Scientist: The target is a WYL domain-containing protein from Pirellulaceae: MNRIKSSQQASSRSHAISRVRQQVSKAMRDPDRWVIRITYRDADGVVTDRRVSPTRWKNDYLFRALCTGRGDHRQFDIRRIESIKLDNAADVLMHEGVIKK

The starting nanobody, numbered sequentially, is: QVQLVESGGGLVQAGGSLRLSCAASGRTDGILAMGWFRQAQGKEREFVATITWSTGSTYYTNSVKGRFTISRDDATNTVYLQMNSLKPEDTAIYYCAALQRYPLSRSSERYLQIYWGQGTQVTVSS

This is the structural model for those sequences.
Amino acid sequence: MNRIKSSQQASSRSHAISRVRQQVSKAMRDPDRWVIRITYRDADGVVTDRRVSPTRWKNDYLFRALCTGRGDHRQFDIRRIESIKLDNAADVLMHEGVIKK
Amino acid sequence: QVQLVESGGGLVQAGGSLRLSCAASGRTDGILAMGWFRQAQGKEREFVATITWSTGSTYYTNSVKGRFTISRDDATNTVYLQMNSLKPEDTAIYYCAALQRYPLSRSSERYLQIYWGQGTQVTVSS
Repeated sequence: MNRIKSSQQASSRSHAISRVRQQVSKAMRDPDRWVIRITYRDADGVVTDRRVSPTRWKNDYLFRALCTGRGDHRQFDIRRIESIKLDNAADVLMHEGVIKK
Repeated sequence: QVQLVESGGGLVQAGGSLRLSCAASGRTDGILAMGWFRQAQGKEREFVATITWSTGSTYYTNSVKGRFTISRDDATNTVYLQMNSLKPEDTAIYYCAALQRYPLSRSSERYLQIYWGQGTQVTVSS
């Protein structure tokens, strides 16, 4: 890997992480309106598509969120989020209401 | 828990109209969205319409756009589905649903769950 390419990737990743942090915080501040939809790569490398309601930060990178369905709280690392979108509660009901429990 | 009671179903001729109502009672704090789903005989339950409680933002399945309107009344915790230009393929049991968030037991953590009404039959004759 070239030094220049590695530096540009590090800067781009830092901006992406900052944007993810802003979106998580926005949903955390207005949880009656917003849920986040994320693609998330876990420690085993498995990518999942999830809707979660962020509740609190643990540190600069880790937050806890309520997962839809079972009501489980889980910890997420913003560095492992590959995409993020704010969804409103009606969108959550639309998608989750057709999934078998 | 929240309790959801649907009303307004029945038999109507094609081209006619019906208005469904769903009143939420019991524990109604923390309702984030309400909506309507339907299940025709021999088919899986499908989405019809949802509304975000705080903002009024709505979603509709494509087959009902322009014909059905979801609305809410905050004062009575009631959601409505106005159904116009009804077709035989709209025949189904219509279920009210609510997405609710509230604190679990003694922790500051929250619970996020969908609750369902008993359903109301809509039959559209040709």

All structures and outcomes here are computed predictions, not laboratory measurements.

Scientist: What comes of Y to R at position 111 and L to F at position 112, in CDR3? Y111 touches target G71, and L112 rests against target L66 and T68.

Colleague: Predicted binding is improved, making this variant the incumbent. R111 only grazes target L66, while F112 reaches target V35, S53, T68, A89 and V92. The larger ring probably fills this mostly nonpolar patch better, though neither replacement is isolated.

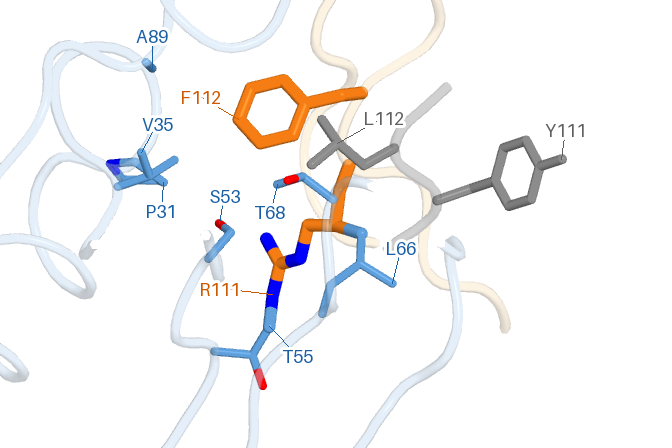
Y to R at position 111 and L to F at position 112 near target V35, L66 and T68, with old side chains gray, new ones orange and target residues blue. The close-ups each come from a single predicted structure, whose polar contacts are dashed; some don't hold up in repeat predictions, and the text doesn't count them.

Scientist: How about L to N at position 32, M to Y at position 34, T to Y at position 50 and A to F at position 97? L32 touches target D32, T50 meets target L93, and the other two brush it.

Colleague: Predicted binding is sharply reduced, and no reliable pose emerges. Three added rings around target L93 may overcrowd that helix.

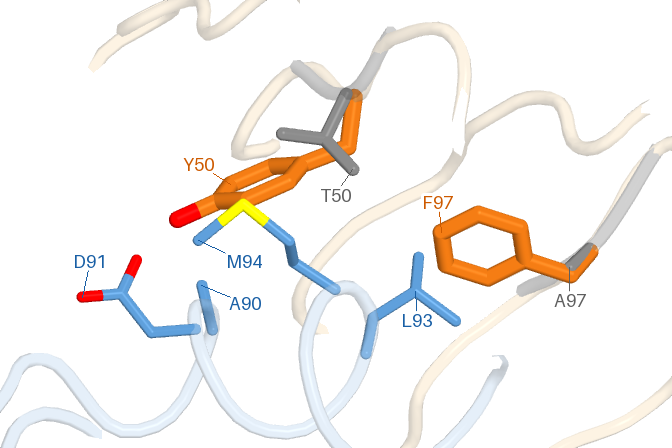
T to Y at position 50 and A to F at position 97, overlaid on the earlier pose, near target A90, L93 and M94.

Scientist: And T to S at position 52 with R to L at position 101? T52 contacts target A90, while R101 touches target P31 and forms a salt bridge with target D32.

Colleague: The pair is expected to enhance affinity and joins the incumbent. S52 hardly reaches A90, and L101 keeps only P31. The salt bridge appears dispensable, and leucine may suit the nonpolar proline ring, but either replacement could be responsible.

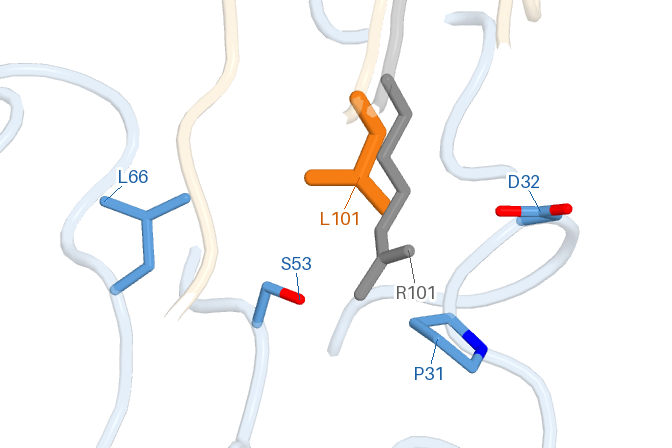
R to L at position 101 beside target P31 and D32.

Scientist: Consider S to T at position 52, L to F at position 101, P to G at position 103 and F to L at position 112. S52 skims target A90, L101 meets target P31, P103 has no lasting contact, and F112 covers the target's V35, L66 and V92 patch.

Colleague: This is expected to reduce affinity greatly, and the complex cannot be placed with confidence. Lost packing at 112, crowding at 101 or a floppier loop could each contribute.

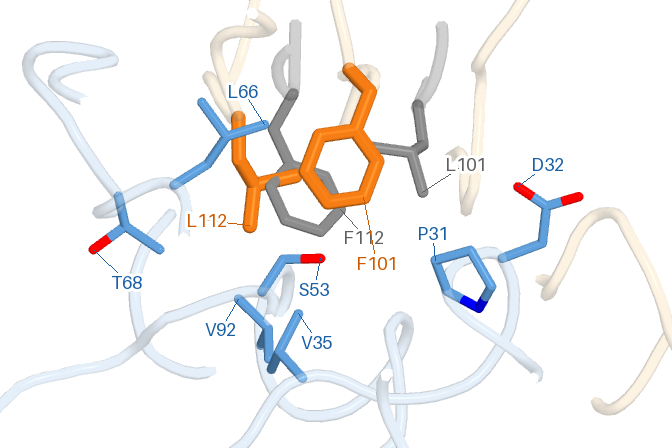
F to L at position 112 and L to F at position 101 near target P31, L66 and V92.

Scientist: What about L to F at both positions 99 and 101? L99 lies against target A90, V92 and L93, and L101 against target P31.

Colleague: Predicted binding is severely reduced, without a trustworthy pose. At least one site may lack room for a ring.

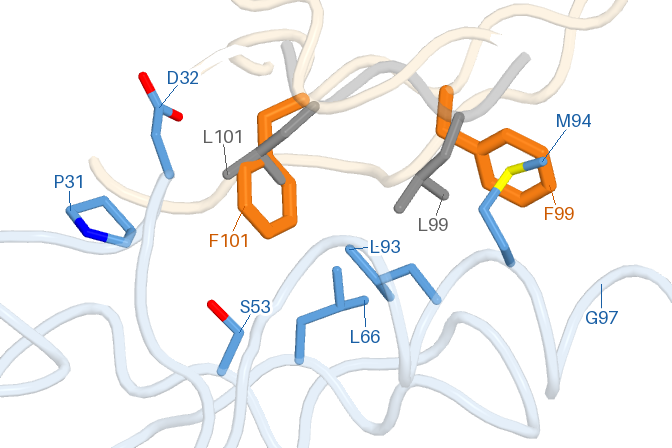
L to F at positions 99 and 101 near target P31 and L93.

Scientist: Then L to D at position 101 alone, where the leucine touches target P31?

Colleague: A large reduction in affinity is expected. D101 sits close to target D32, so repulsion between the acids is the likely cause, along with lost nonpolar contact.

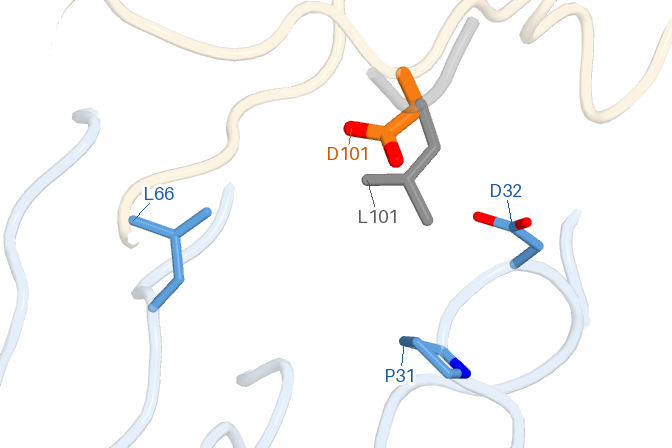
L to D at position 101 beside target P31 and D32.

Scientist: Take S to M at position 52, A to L at position 98, L to F at position 99 and S to F at position 108. L99 meets the target's A90 to L93 stretch, while S52, A98 and S108 lightly touch target A90, L93 and T55/R56, respectively.

Colleague: Predicted binding is greatly reduced, with no dependable pose. All four add bulk, and F99 recurs from an earlier loss, but it is never isolated.

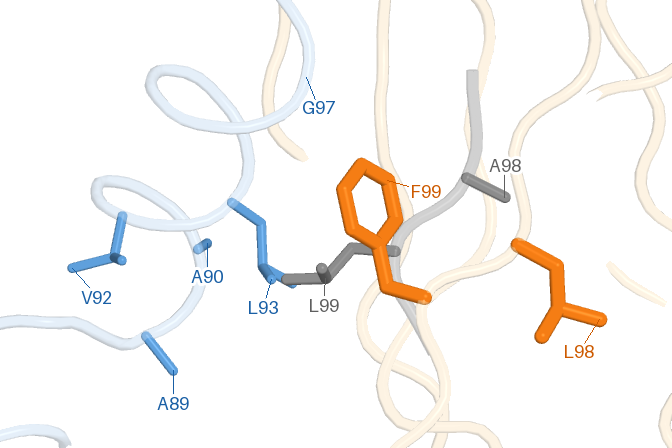
L to F at position 99 and A to L at position 98 near target V92 and L93.

Scientist: What does L to I at position 32 do? That CDR1 leucine touches target D32.

Colleague: It is expected to enhance affinity and is carried forward. I32 keeps that contact and adds target A89. Branching nearer the backbone may fit better, although binder A33 and L99 each lose a contact.

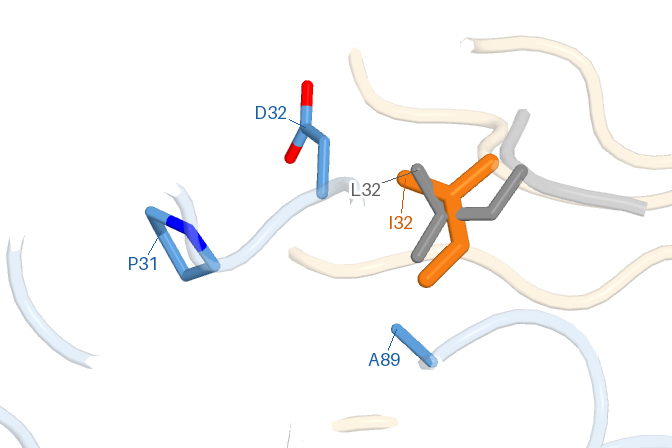
L to I at position 32 near target P31, D32 and A89.

Scientist: And Y to V at position 102 with R to G at position 111? Y102 has no persistent target contact, and R111 grazes target L66.

Colleague: Predicted binding is reduced. Their own contacts stay the same and don't explain it. Binder S108 loses a hydrogen bond to target R56, hinting at altered loop shape.

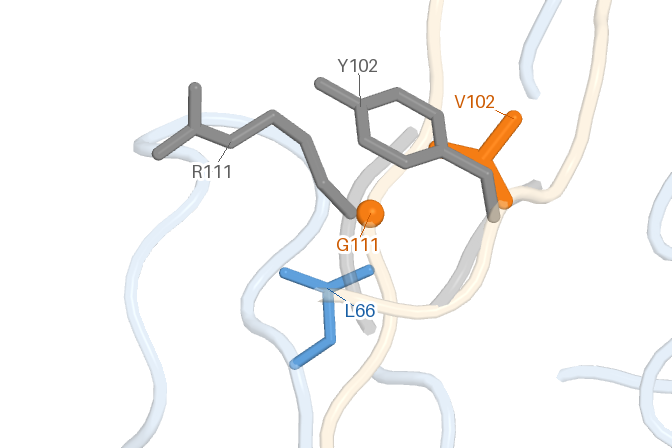
R to G at position 111 and Y to V at position 102, with target L66.

Scientist: How does E to D at position 109 fare? E109 forms a salt bridge with target R64 and touches target H73.

Colleague: Predicted binding is essentially unchanged, so the incumbent stays. D109 keeps both and also pairs with target R56. Either acid seems to suit this basic patch.

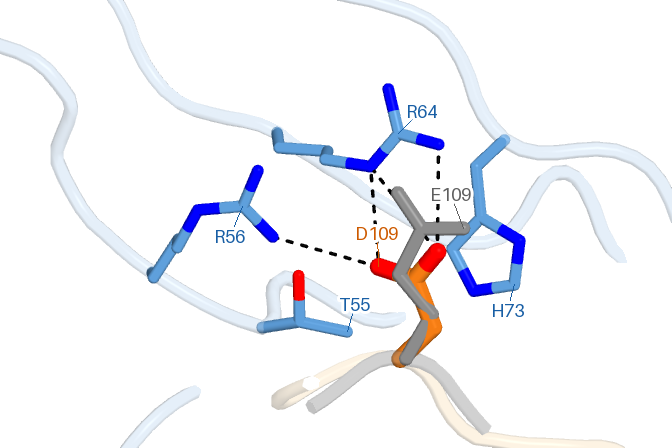
E to D at position 109 near target R56, R64 and H73.

Scientist: What about Y to N at position 59 and F to D at position 112? Y59 leans on target M94, and F112 on target S53, L66, T68 and V92.

Colleague: Together they are expected to reduce affinity. N59 adds hydrogen bonds to target D91 and the A90 backbone. D112 bonds to the target's G69 backbone but loses S53 and V92. Those bonds probably cannot repay placing a charge in a nonpolar patch, though N59 may share the blame.

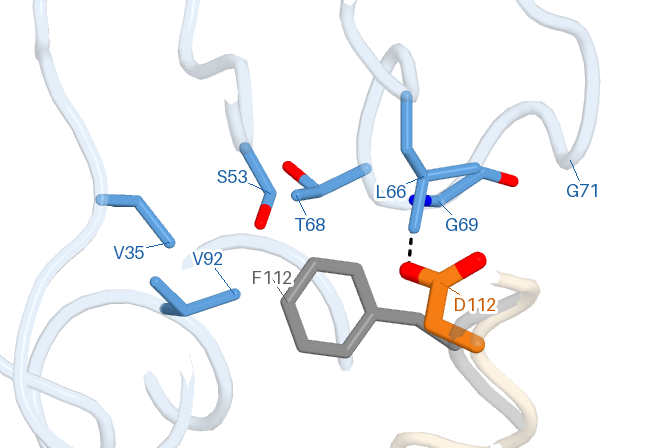
F to D at position 112 near target L66, T68, G69 and V92.

Scientist: And Y to M at position 59 with R to W at position 110? Y59 touches target M94. R110 lies against target P31 and T55 and hydrogen-bonds with P54 and H73.

Colleague: No real change in affinity is expected, and neither is kept. M59 retains M94, while W110 covers similar ground and bonds to target S53. Shape may matter more than charge at 110.

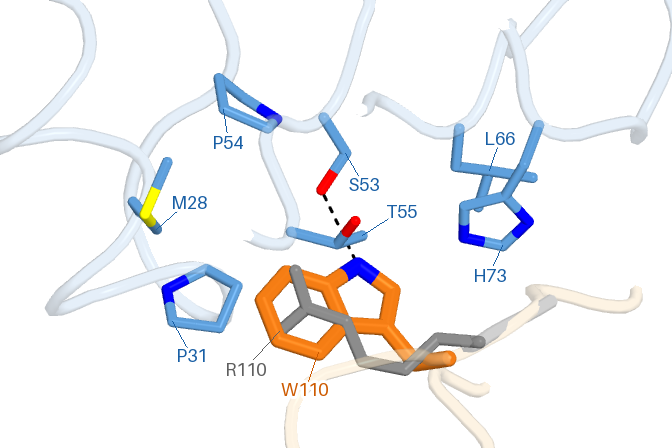
R to W at position 110 near target P31, S53, T55 and H73.

Scientist: What happens with L to V at position 99, which contacts target V92 and L93?

Colleague: Predicted binding is reduced. V99 keeps L93 but is apparently too short to reach V92.

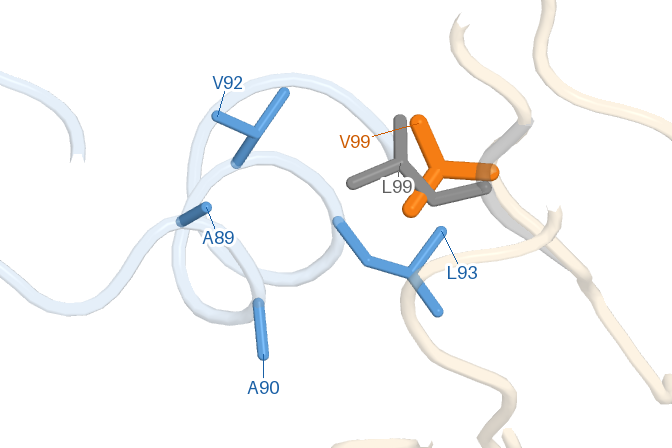
L to V at position 99 beside target V92 and L93.

Scientist: How about R to G at position 106 and S to G at position 108? R106 makes no regular contact, and S108 hydrogen-bonds to target R56.

Colleague: The incumbent stands, with predicted binding about the same. Neither glycine holds a contact, so that hydrogen bond seems expendable.

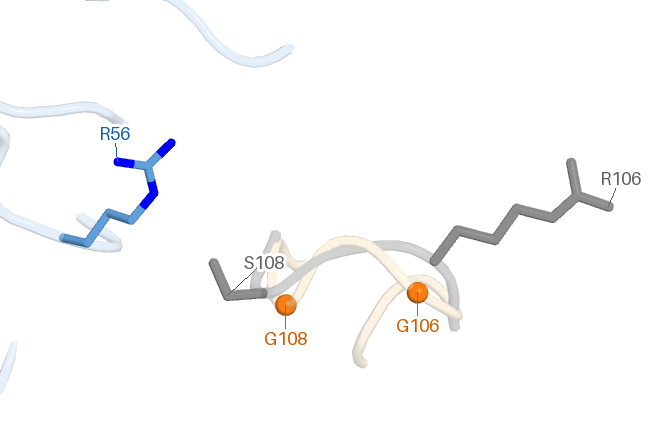
R to G at position 106 and S to G at position 108, with target R56.

Scientist: Consider T to D at position 55, R to G at position 106, S to G at position 107 and E to D at position 109. T55 touches target R33, E109 engages target R64 and H73, and the others have no stable contact.

Colleague: Predicted binding is improved, and all four enter the incumbent. D55 forms a salt bridge with R33, binder S54 and S57 gain target R33 and N88 respectively, and D109 preserves the old contacts. Since G106 and D109 appeared in neutral variants, the new charge pair is a plausible cause, but it isn't isolated.

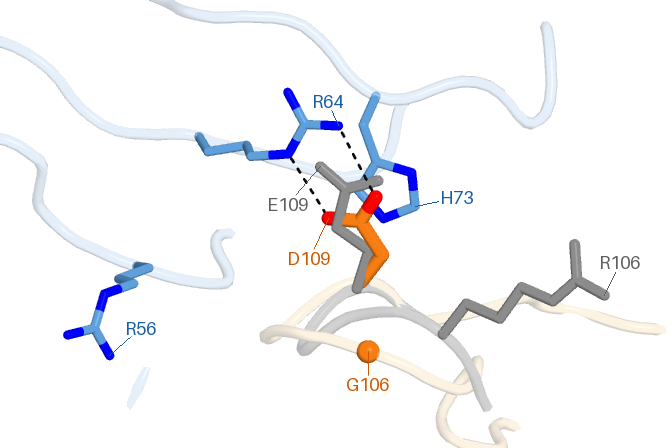
E to D at position 109 and R to G at position 106, with target R56, R64 and H73.

Scientist: What of S to E at position 54 and F to Y at position 112? S54 touches target D32 and R33 and bonds to the D32 backbone. F112 occupies the target's L66 and V92 patch.

Colleague: Expected affinity is strongly reduced, and the pose shifts. E54 lies near the acidic target D30 and D32, while Y112 leaves V92 and bonds to the T68 backbone. Binder F37 and R45 lose target G97. Repulsion, the added hydroxyl or both may be responsible.

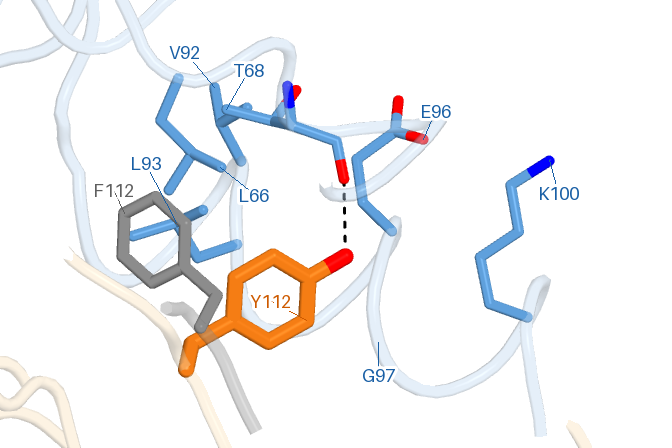
F to Y at position 112 near target L66, T68, L93 and G97.

Scientist: And F to W at position 112 alone, where F112 meets target S53, L66, T68 and V92?

Colleague: Predicted binding is effectively unchanged, so F112 stays. W112 keeps those contacts and adds target V35 and C67, suggesting room for a bigger ring without further benefit.

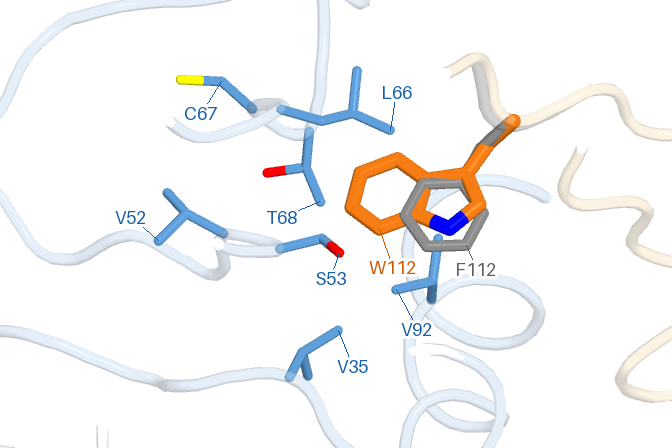
F to W at position 112 near target V35, L66, C67 and V92.

Scientist: What about A to L at position 98, which just brushes target L93?

Colleague: Affinity is expected to stay level, and it isn't adopted. L98 makes no consistent target contact, so its extra bulk probably lies outside the interface.

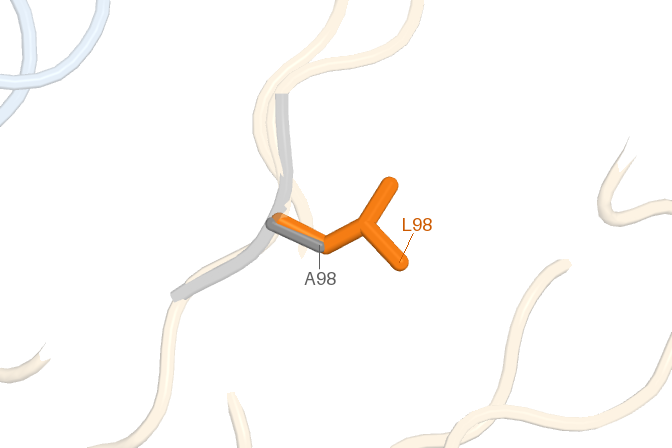
A to L at position 98, with no target residue near enough to draw.

Scientist: Which design is best overall, and what does this target want?

Colleague: The incumbent, with a confidently modelled interface and predicted binding greatly improved over the start, carries I32, S52, D55, L101, G106, G107, D109, R111 and F112: QVQLVESGGGLVQAGGSLRLSCAASGRTDGIIAMGWFRQAQGKEREFVATISWSDGSTYYTNSVKGRFTISRDDATNTVYLQMNSLKPEDTAIYYCAALQLYPLSGGSDRRFQIYWGQGTQVTVSS

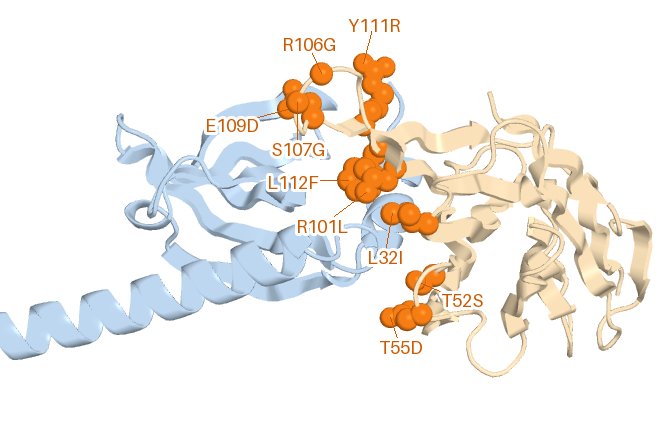
The final complex, with the target pale blue, the binder pale orange and side chains differing from the start as orange spheres.

Colleague: The predictions favor a close nonpolar fit. Binder F37, F47, T50, L99 and I114 cover the target's V92 to V98 stretch, with leucine preferred at 99. Position 112 suits phenylalanine or tryptophan against target L66, T68 and V92, while isoleucine suits 32 and leucine suits 101, beside target P31. Acids fit at 55 and 109, facing target R33 and R64.

They disfavor acids near target D32, clearly at binder 101 and possibly at 54, and shortening L99. Polar replacements at 112 and added rings around target L93 or P31 also look risky, though those appear only in combinations.